# Side-chain choices for a minibinder against peptide deformylase

A cysteine is the signature residue of this site on peptide deformylase, where it helps hold the metal that the enzyme uses to remove formyl groups from new proteins. The binder is a 64-residue miniprotein with two helices and a tail that runs past this cysteine. Every target–binder complex described here is a computed model, and every outcome is a prediction rather than a measurement.

Target sequence: MKRQAYVRRILIEPDPLLHKVAKKVGDLELRMPLTQQLIDDMLATMYAAPGIGLAAPQVGVAKRIVVVHVGDDPQAHAIVNPVLSDFEGEVVAPEGCLSIPGKVGDVTRAERCRVSGLERNGKKTSFLAEGMLARCFQHEVDHLDGILILDKAQNIRDAVPVETPEKEREEEGNTSVARIEA

Starting binder sequence: SEEERRKRRARRRLRRLKRIIKAITEMEEEGLITSEERLRLLPMVWKAFMRAAAILGGEDVPQM

## 1. Glu28His

This mutant is predicted to bind more tightly than the starting design. Glu28, in the binder's first helix, has no steady partner, whereas histidine rests against target Tyr6, plausibly because a ring suits that aromatic neighbor better than a carboxylate does. Binder Ser35 also gains a hydrogen bond to target Gln4, while binder Leu14 loses touch with target Val162. His28 is carried forward.

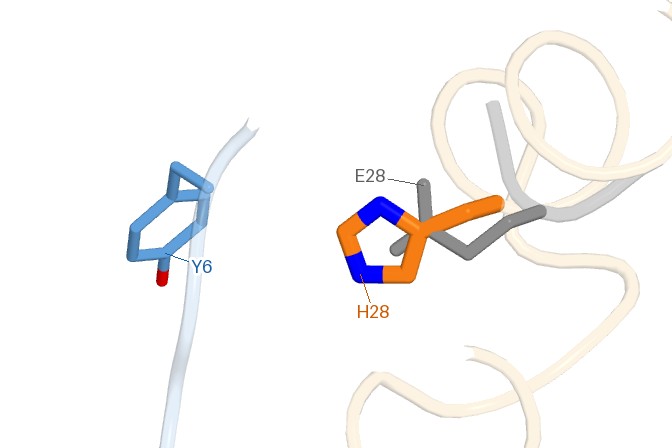
Glu28His beside target Tyr6, with the old side chain in gray, the new one in orange and target residues in blue. Throughout, dashed lines are the polar contacts of just the one model drawn; the description keeps to bonds found in a majority of the models.

## 2. Lys47Ile

With Lys47Ile, the binder is expected to bind far more weakly than the best design so far. The lysine, in the second helix, only grazes target His69, Asp73 and Pro74. Its charge may suit the neighborhood of that aspartate, but the mutant cannot be placed reliably on the target, so contacts do not explain the loss. Lys47 stays.

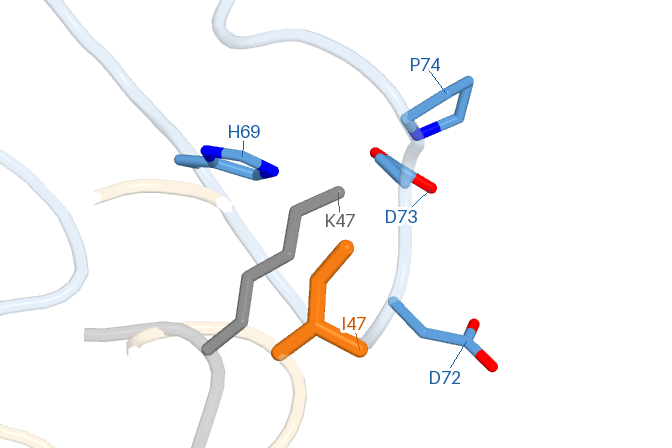
Lys47Ile with target His69, Asp72, Asp73 and Pro74.

## 3. Val61Phe

Predicted binding is much weaker with phenylalanine here. Val61, in the binder's tail, nestles against target Pro94, Glu95 and Val104. The mutant yields no trustworthy bound arrangement, so it is only an inference that the ring is too large for this spot. Valine is kept.

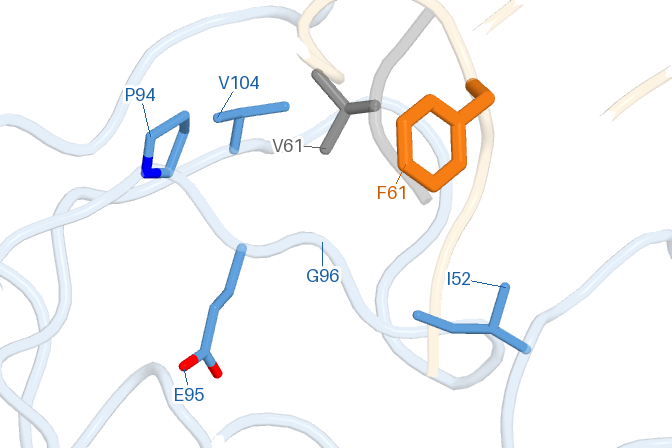
Val61Phe among target Ile52, Pro94, Glu95, Gly96 and Val104.

## 4. Asp60Tyr

The Asp60Tyr mutant is predicted to bind far more tightly. Aspartate at this tail position makes no lasting contact, while tyrosine lies against target Val162. In the binder's first helix, Arg8 gains a salt bridge to target Glu168, and Arg15 a hydrogen bond to target Thr164. Covering a hydrophobic side chain with a ring probably helps, and may settle this stretch of the target against the binder. Tyr60 joins His28 in the best design so far.

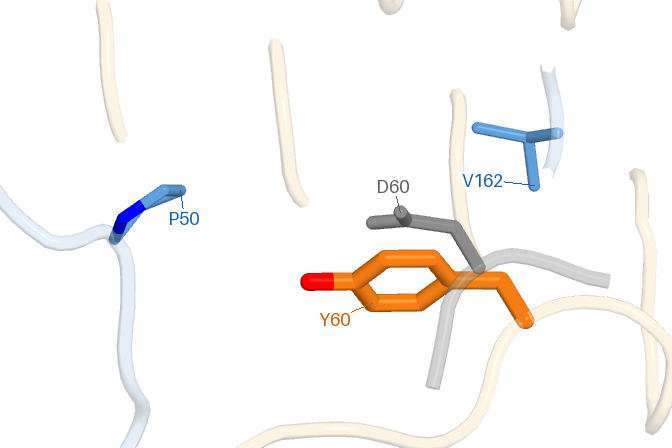
Asp60Tyr with target Pro50 and Val162.

## 5. Ile21Trp

Tryptophan at position 21 makes modeled binding much weaker. Ile21, in the first helix, touches target Ala48 and Pro50, whereas the indole meets Tyr47 and Ala48. Along the same helix, binder Thr25 loses its contact with target Val7, and binder Arg8 its packing against target Glu168. This suggests that the bulky ring disturbs how the helix sits. Ile21 remains.

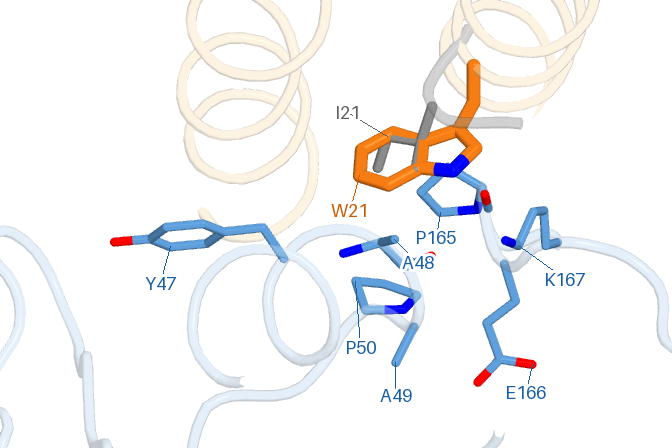
Ile21Trp near target Tyr47, Ala48, Pro50 and Pro165.

## 6. Trp46Tyr

This mutant is computed to bind far more weakly. Trp46, in the second helix, fits against target Tyr47, Ile52 and His69 and hydrogen-bonds to the backbone of Gly51. Tyrosine stays in the same patch, but loses target Ile52 and bonds to the His69 backbone instead. Binder Met50 also loses its hold on target Pro50 and Gly51. A hydroxyl apparently cannot stand in for the indole NH, which sits in a different place. The mutation is dropped.

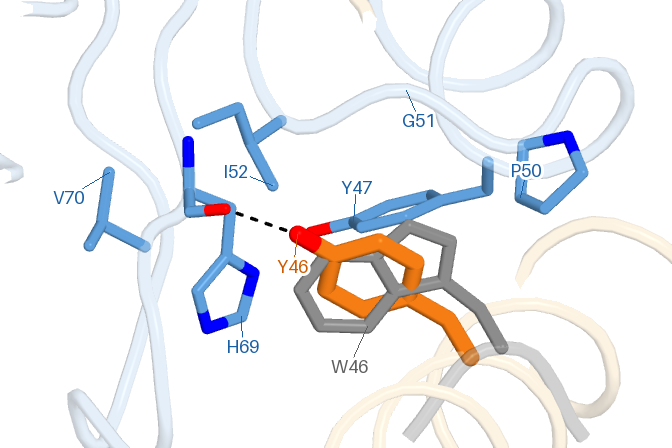
Trp46Tyr with target Tyr47, Pro50, Gly51, Ile52 and His69.

## 7. Trp46Phe

Phenylalanine at the same position is predicted to bind more weakly than the best design so far. It touches target Tyr47, Pro50, Gly51, Ile52 and His69, but has no donor for the Gly51 hydrogen bond. The loss is milder than with tyrosine, perhaps because phenylalanine keeps the Ile52 contact and has no hydroxyl to accommodate. Both results suggest that this patch prefers the size and bonding geometry of an indole, and Trp46 stays.

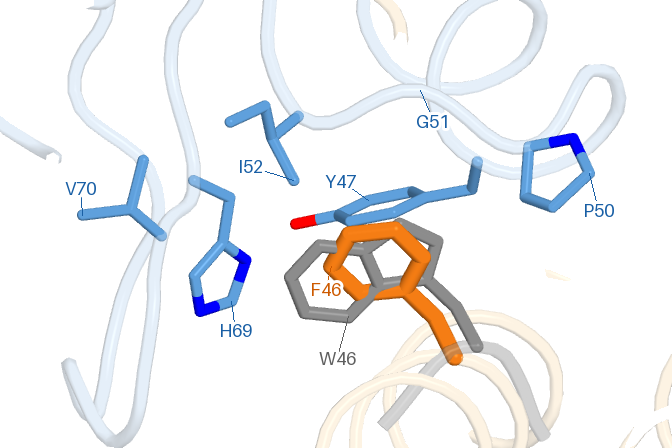
Trp46Phe with target Tyr47, Pro50, Gly51, Ile52 and His69.

## 8. Gln63Pro

Gln63Pro leaves predicted binding about the same. Both residues make a backbone-to-backbone hydrogen bond from the tail to target Ile52 and touch Leu98, with proline contacting target Cys97 in place of Gly96. The main chain seems to matter more here than the glutamine amide does. Gln63 is retained.

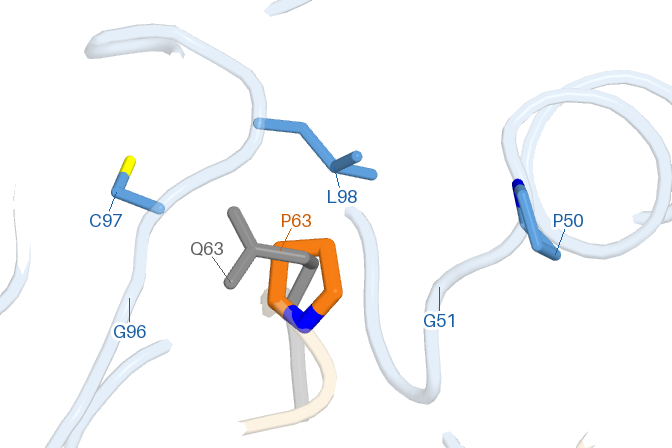
Gln63Pro alongside target Gly96, Cys97 and Leu98.

## 9. Ile21Ala

The alanine mutant is expected to bind about as tightly as the best design so far. It only brushes target Ala48, giving up isoleucine's closer fit against Ala48 and Pro50. Taken with the tryptophan result, this implies that the position contributes little but has a size limit. Isoleucine stays.

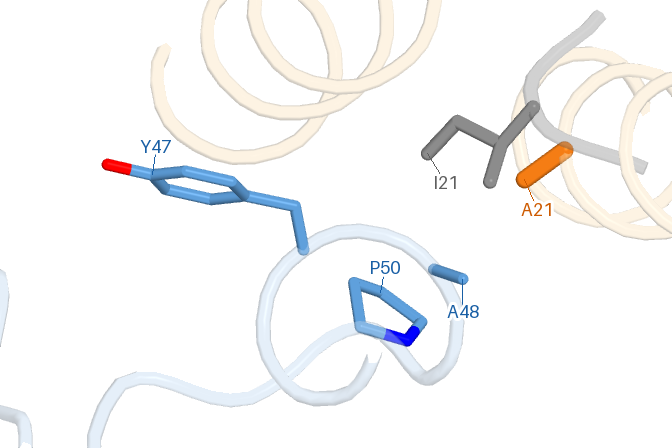
Ile21Ala near target Tyr47, Ala48 and Pro50.

## 10. Leu14Met

Modeled binding is tighter with Leu14Met. In the best design so far, this first-helix leucine has no stable contact, while methionine reaches target Val162 with no other contacts changing. A longer, unbranched side chain probably adapts better to that hydrophobic spot on the target's loop. Met14 is carried forward.

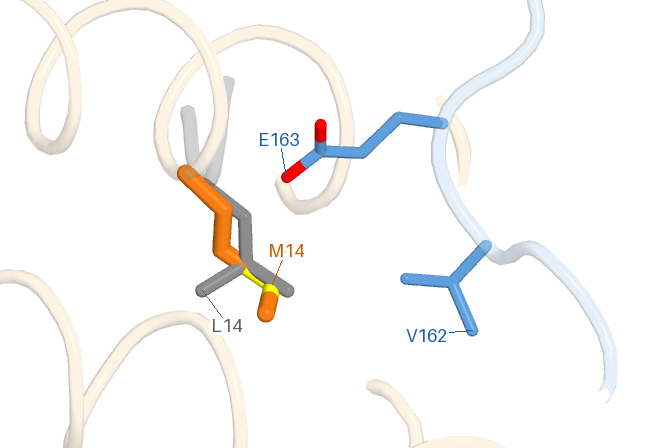
Leu14Met beside target Val162 and Glu163.

## 11. Arg38Leu

With leucine at position 38, the binder is predicted to bind more tightly. Arg38, in the second helix, hydrogen-bonds to the backbone of target Ala5, whereas leucine merely skims Ala5 and Ala44. The benefit may therefore be indirect: binder His28 now bonds to that Ala5 backbone, binder Leu39 meets target Asp40, and binder Arg15 leans on target Val162. Removing the long, charged side chain may let its neighbors settle in. Leu38 is kept.

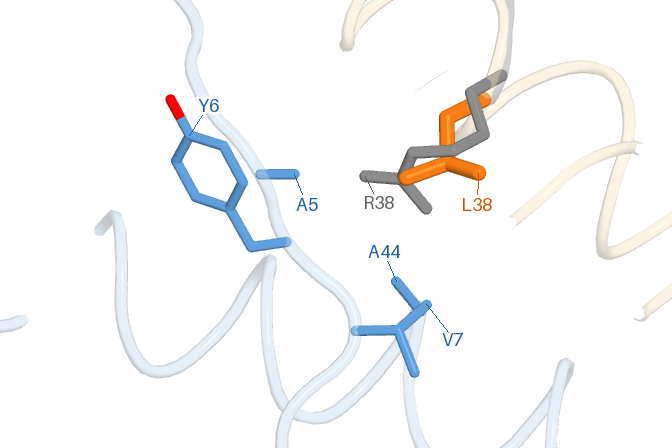
Arg38Leu with target Ala5, Tyr6, Val7 and Ala44.

## 12. Pro62Tyr

Computed binding hardly changes with Pro62Tyr. The tail proline contacts target Ile52, and tyrosine keeps this while adding a contact with target Met132 and a backbone hydrogen bond with Gly96. Meanwhile, binder Trp46 loses target Pro50 and binder Met50 loses target Gly51, so gains and losses may cancel. Pro62 remains.

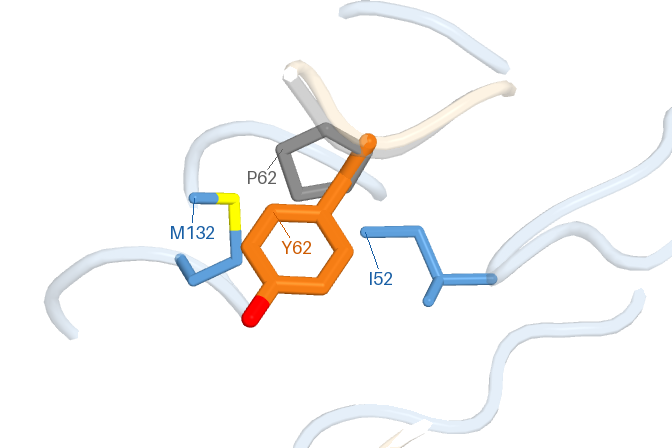
Pro62Tyr with target Ile52 and Met132.

## 13. Arg15Ser

This mutant is predicted to bind about as well as the best design so far. Arg15, in the first helix, lies along target Val162 and Glu163 and hydrogen-bonds to the Val162 backbone. Serine keeps only the Glu163 contact, which suggests that arginine's extra interactions bring little net benefit. The mutation is not adopted.

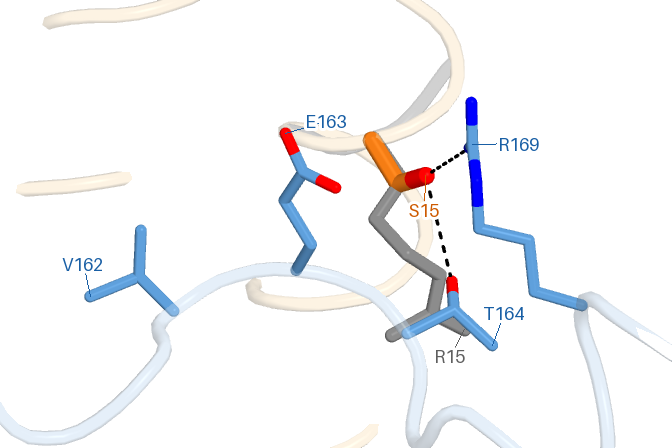
Arg15Ser near target Val162, Glu163, Thr164 and Arg169.

## 14. Val61Asn

Asparagine at position 61 leaves expected affinity essentially unchanged. It holds on to target Pro94 and Val104, though not Glu95. Since a small polar residue is tolerated in this part of the tail and phenylalanine is not, size seems to matter more than hydrophobicity. Val61 stays.

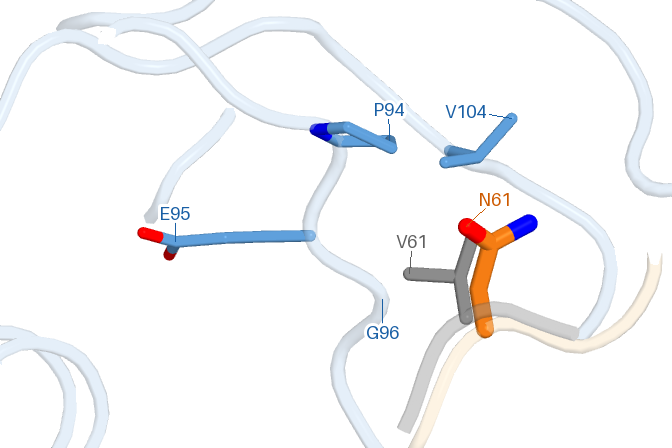
Val61Asn among target Pro94, Glu95, Gly96 and Val104.

## 15. Arg15Trp

Arg15Trp is modeled to bind neither more tightly nor more weakly. The indole makes only glancing contact with target Val162 and Glu163, and arginine's hydrogen bond to the backbone disappears. There appears to be room for a large residue here, but no reward for it. The best design so far is unchanged.

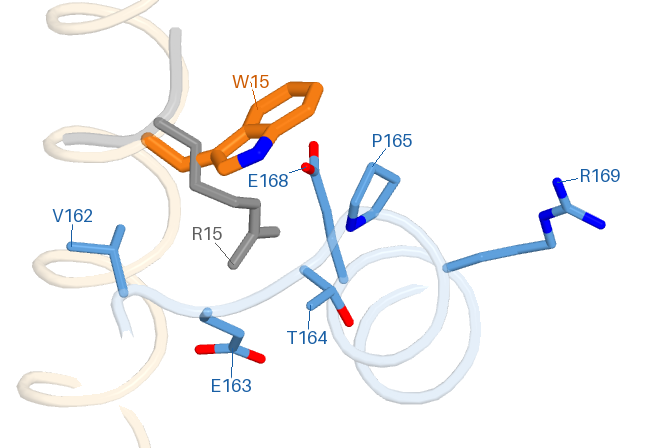
Arg15Trp near target Val162, Glu163, Pro165 and Glu168.

## 16. Arg15Thr

Predicted binding holds level with threonine. Like serine, it touches target Glu163 and gives up arginine's interactions with Val162. Fixing a flexible arginine in place and stripping away its water may cost about as much as those contacts return. Arg15 is retained.

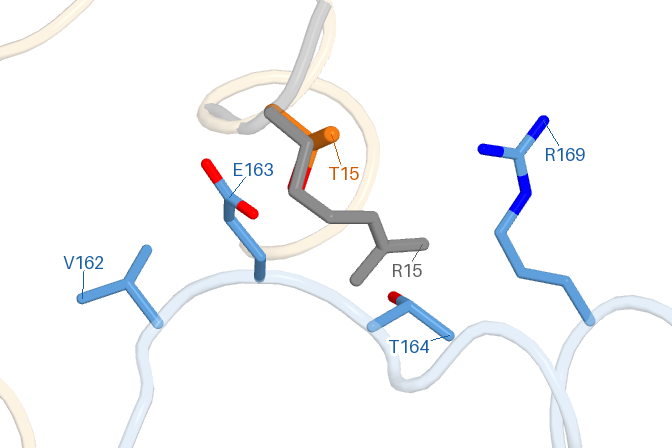
Arg15Thr near target Val162, Glu163, Thr164 and Arg169.

## The overall best design

The best design of the series is Leu14Met+Glu28His+Arg38Leu+Asp60Tyr. It is predicted to bind far more tightly than the start, and its interface is modeled with confidence.

Final binder sequence: SEEERRKRRARRRMRRLKRIIKAITEMHEEGLITSEELLRLLPMVWKAFMRAAAILGGEYVPQM

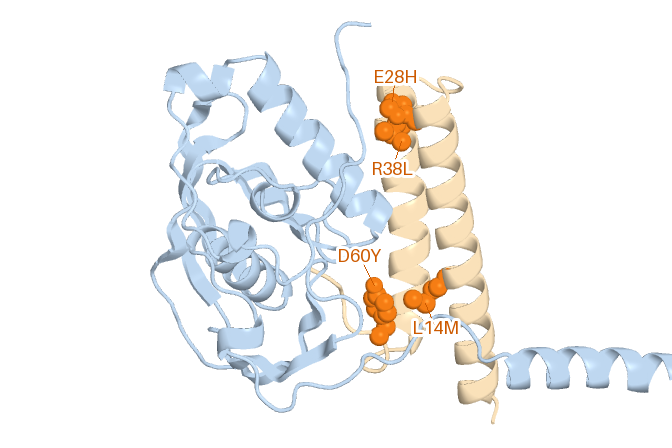
The whole final complex, with the target in pale blue, the binder in pale orange and the side chains that differ from the start as orange spheres.

## What this target wants from a binder

The predictions favor tryptophan at binder position 46, set against target Tyr47, Pro50 and His69 and bonded to the Gly51 backbone. The favored models also hold the tail through its main chain: binder Gln63 bonds to target Ile52, and binder Met64 to target Gly96 and Leu98. The Met64 side chain sits among target Ile52, Glu95, Cys136 and His139, although no mutant tests its importance.

Around this core, the predictions favor uncharged side chains on the binder: histidine at 28 against target Tyr6, methionine at 14 against target Val162, and leucine rather than arginine at 38. Tyrosine at 60 gives the largest predicted gain, but its contact with target Val162 is not a steady feature of the final model, so the reason remains uncertain.

Binder position 15 accepts very different side chains, and tyrosine at 62 or proline at 63 makes little difference. The predictions argue against bulky aromatics at 21 and 61, where smaller residues suffice, against tyrosine or phenylalanine in place of Trp46, and against isoleucine in place of Lys47, however lightly that lysine seems to touch the target.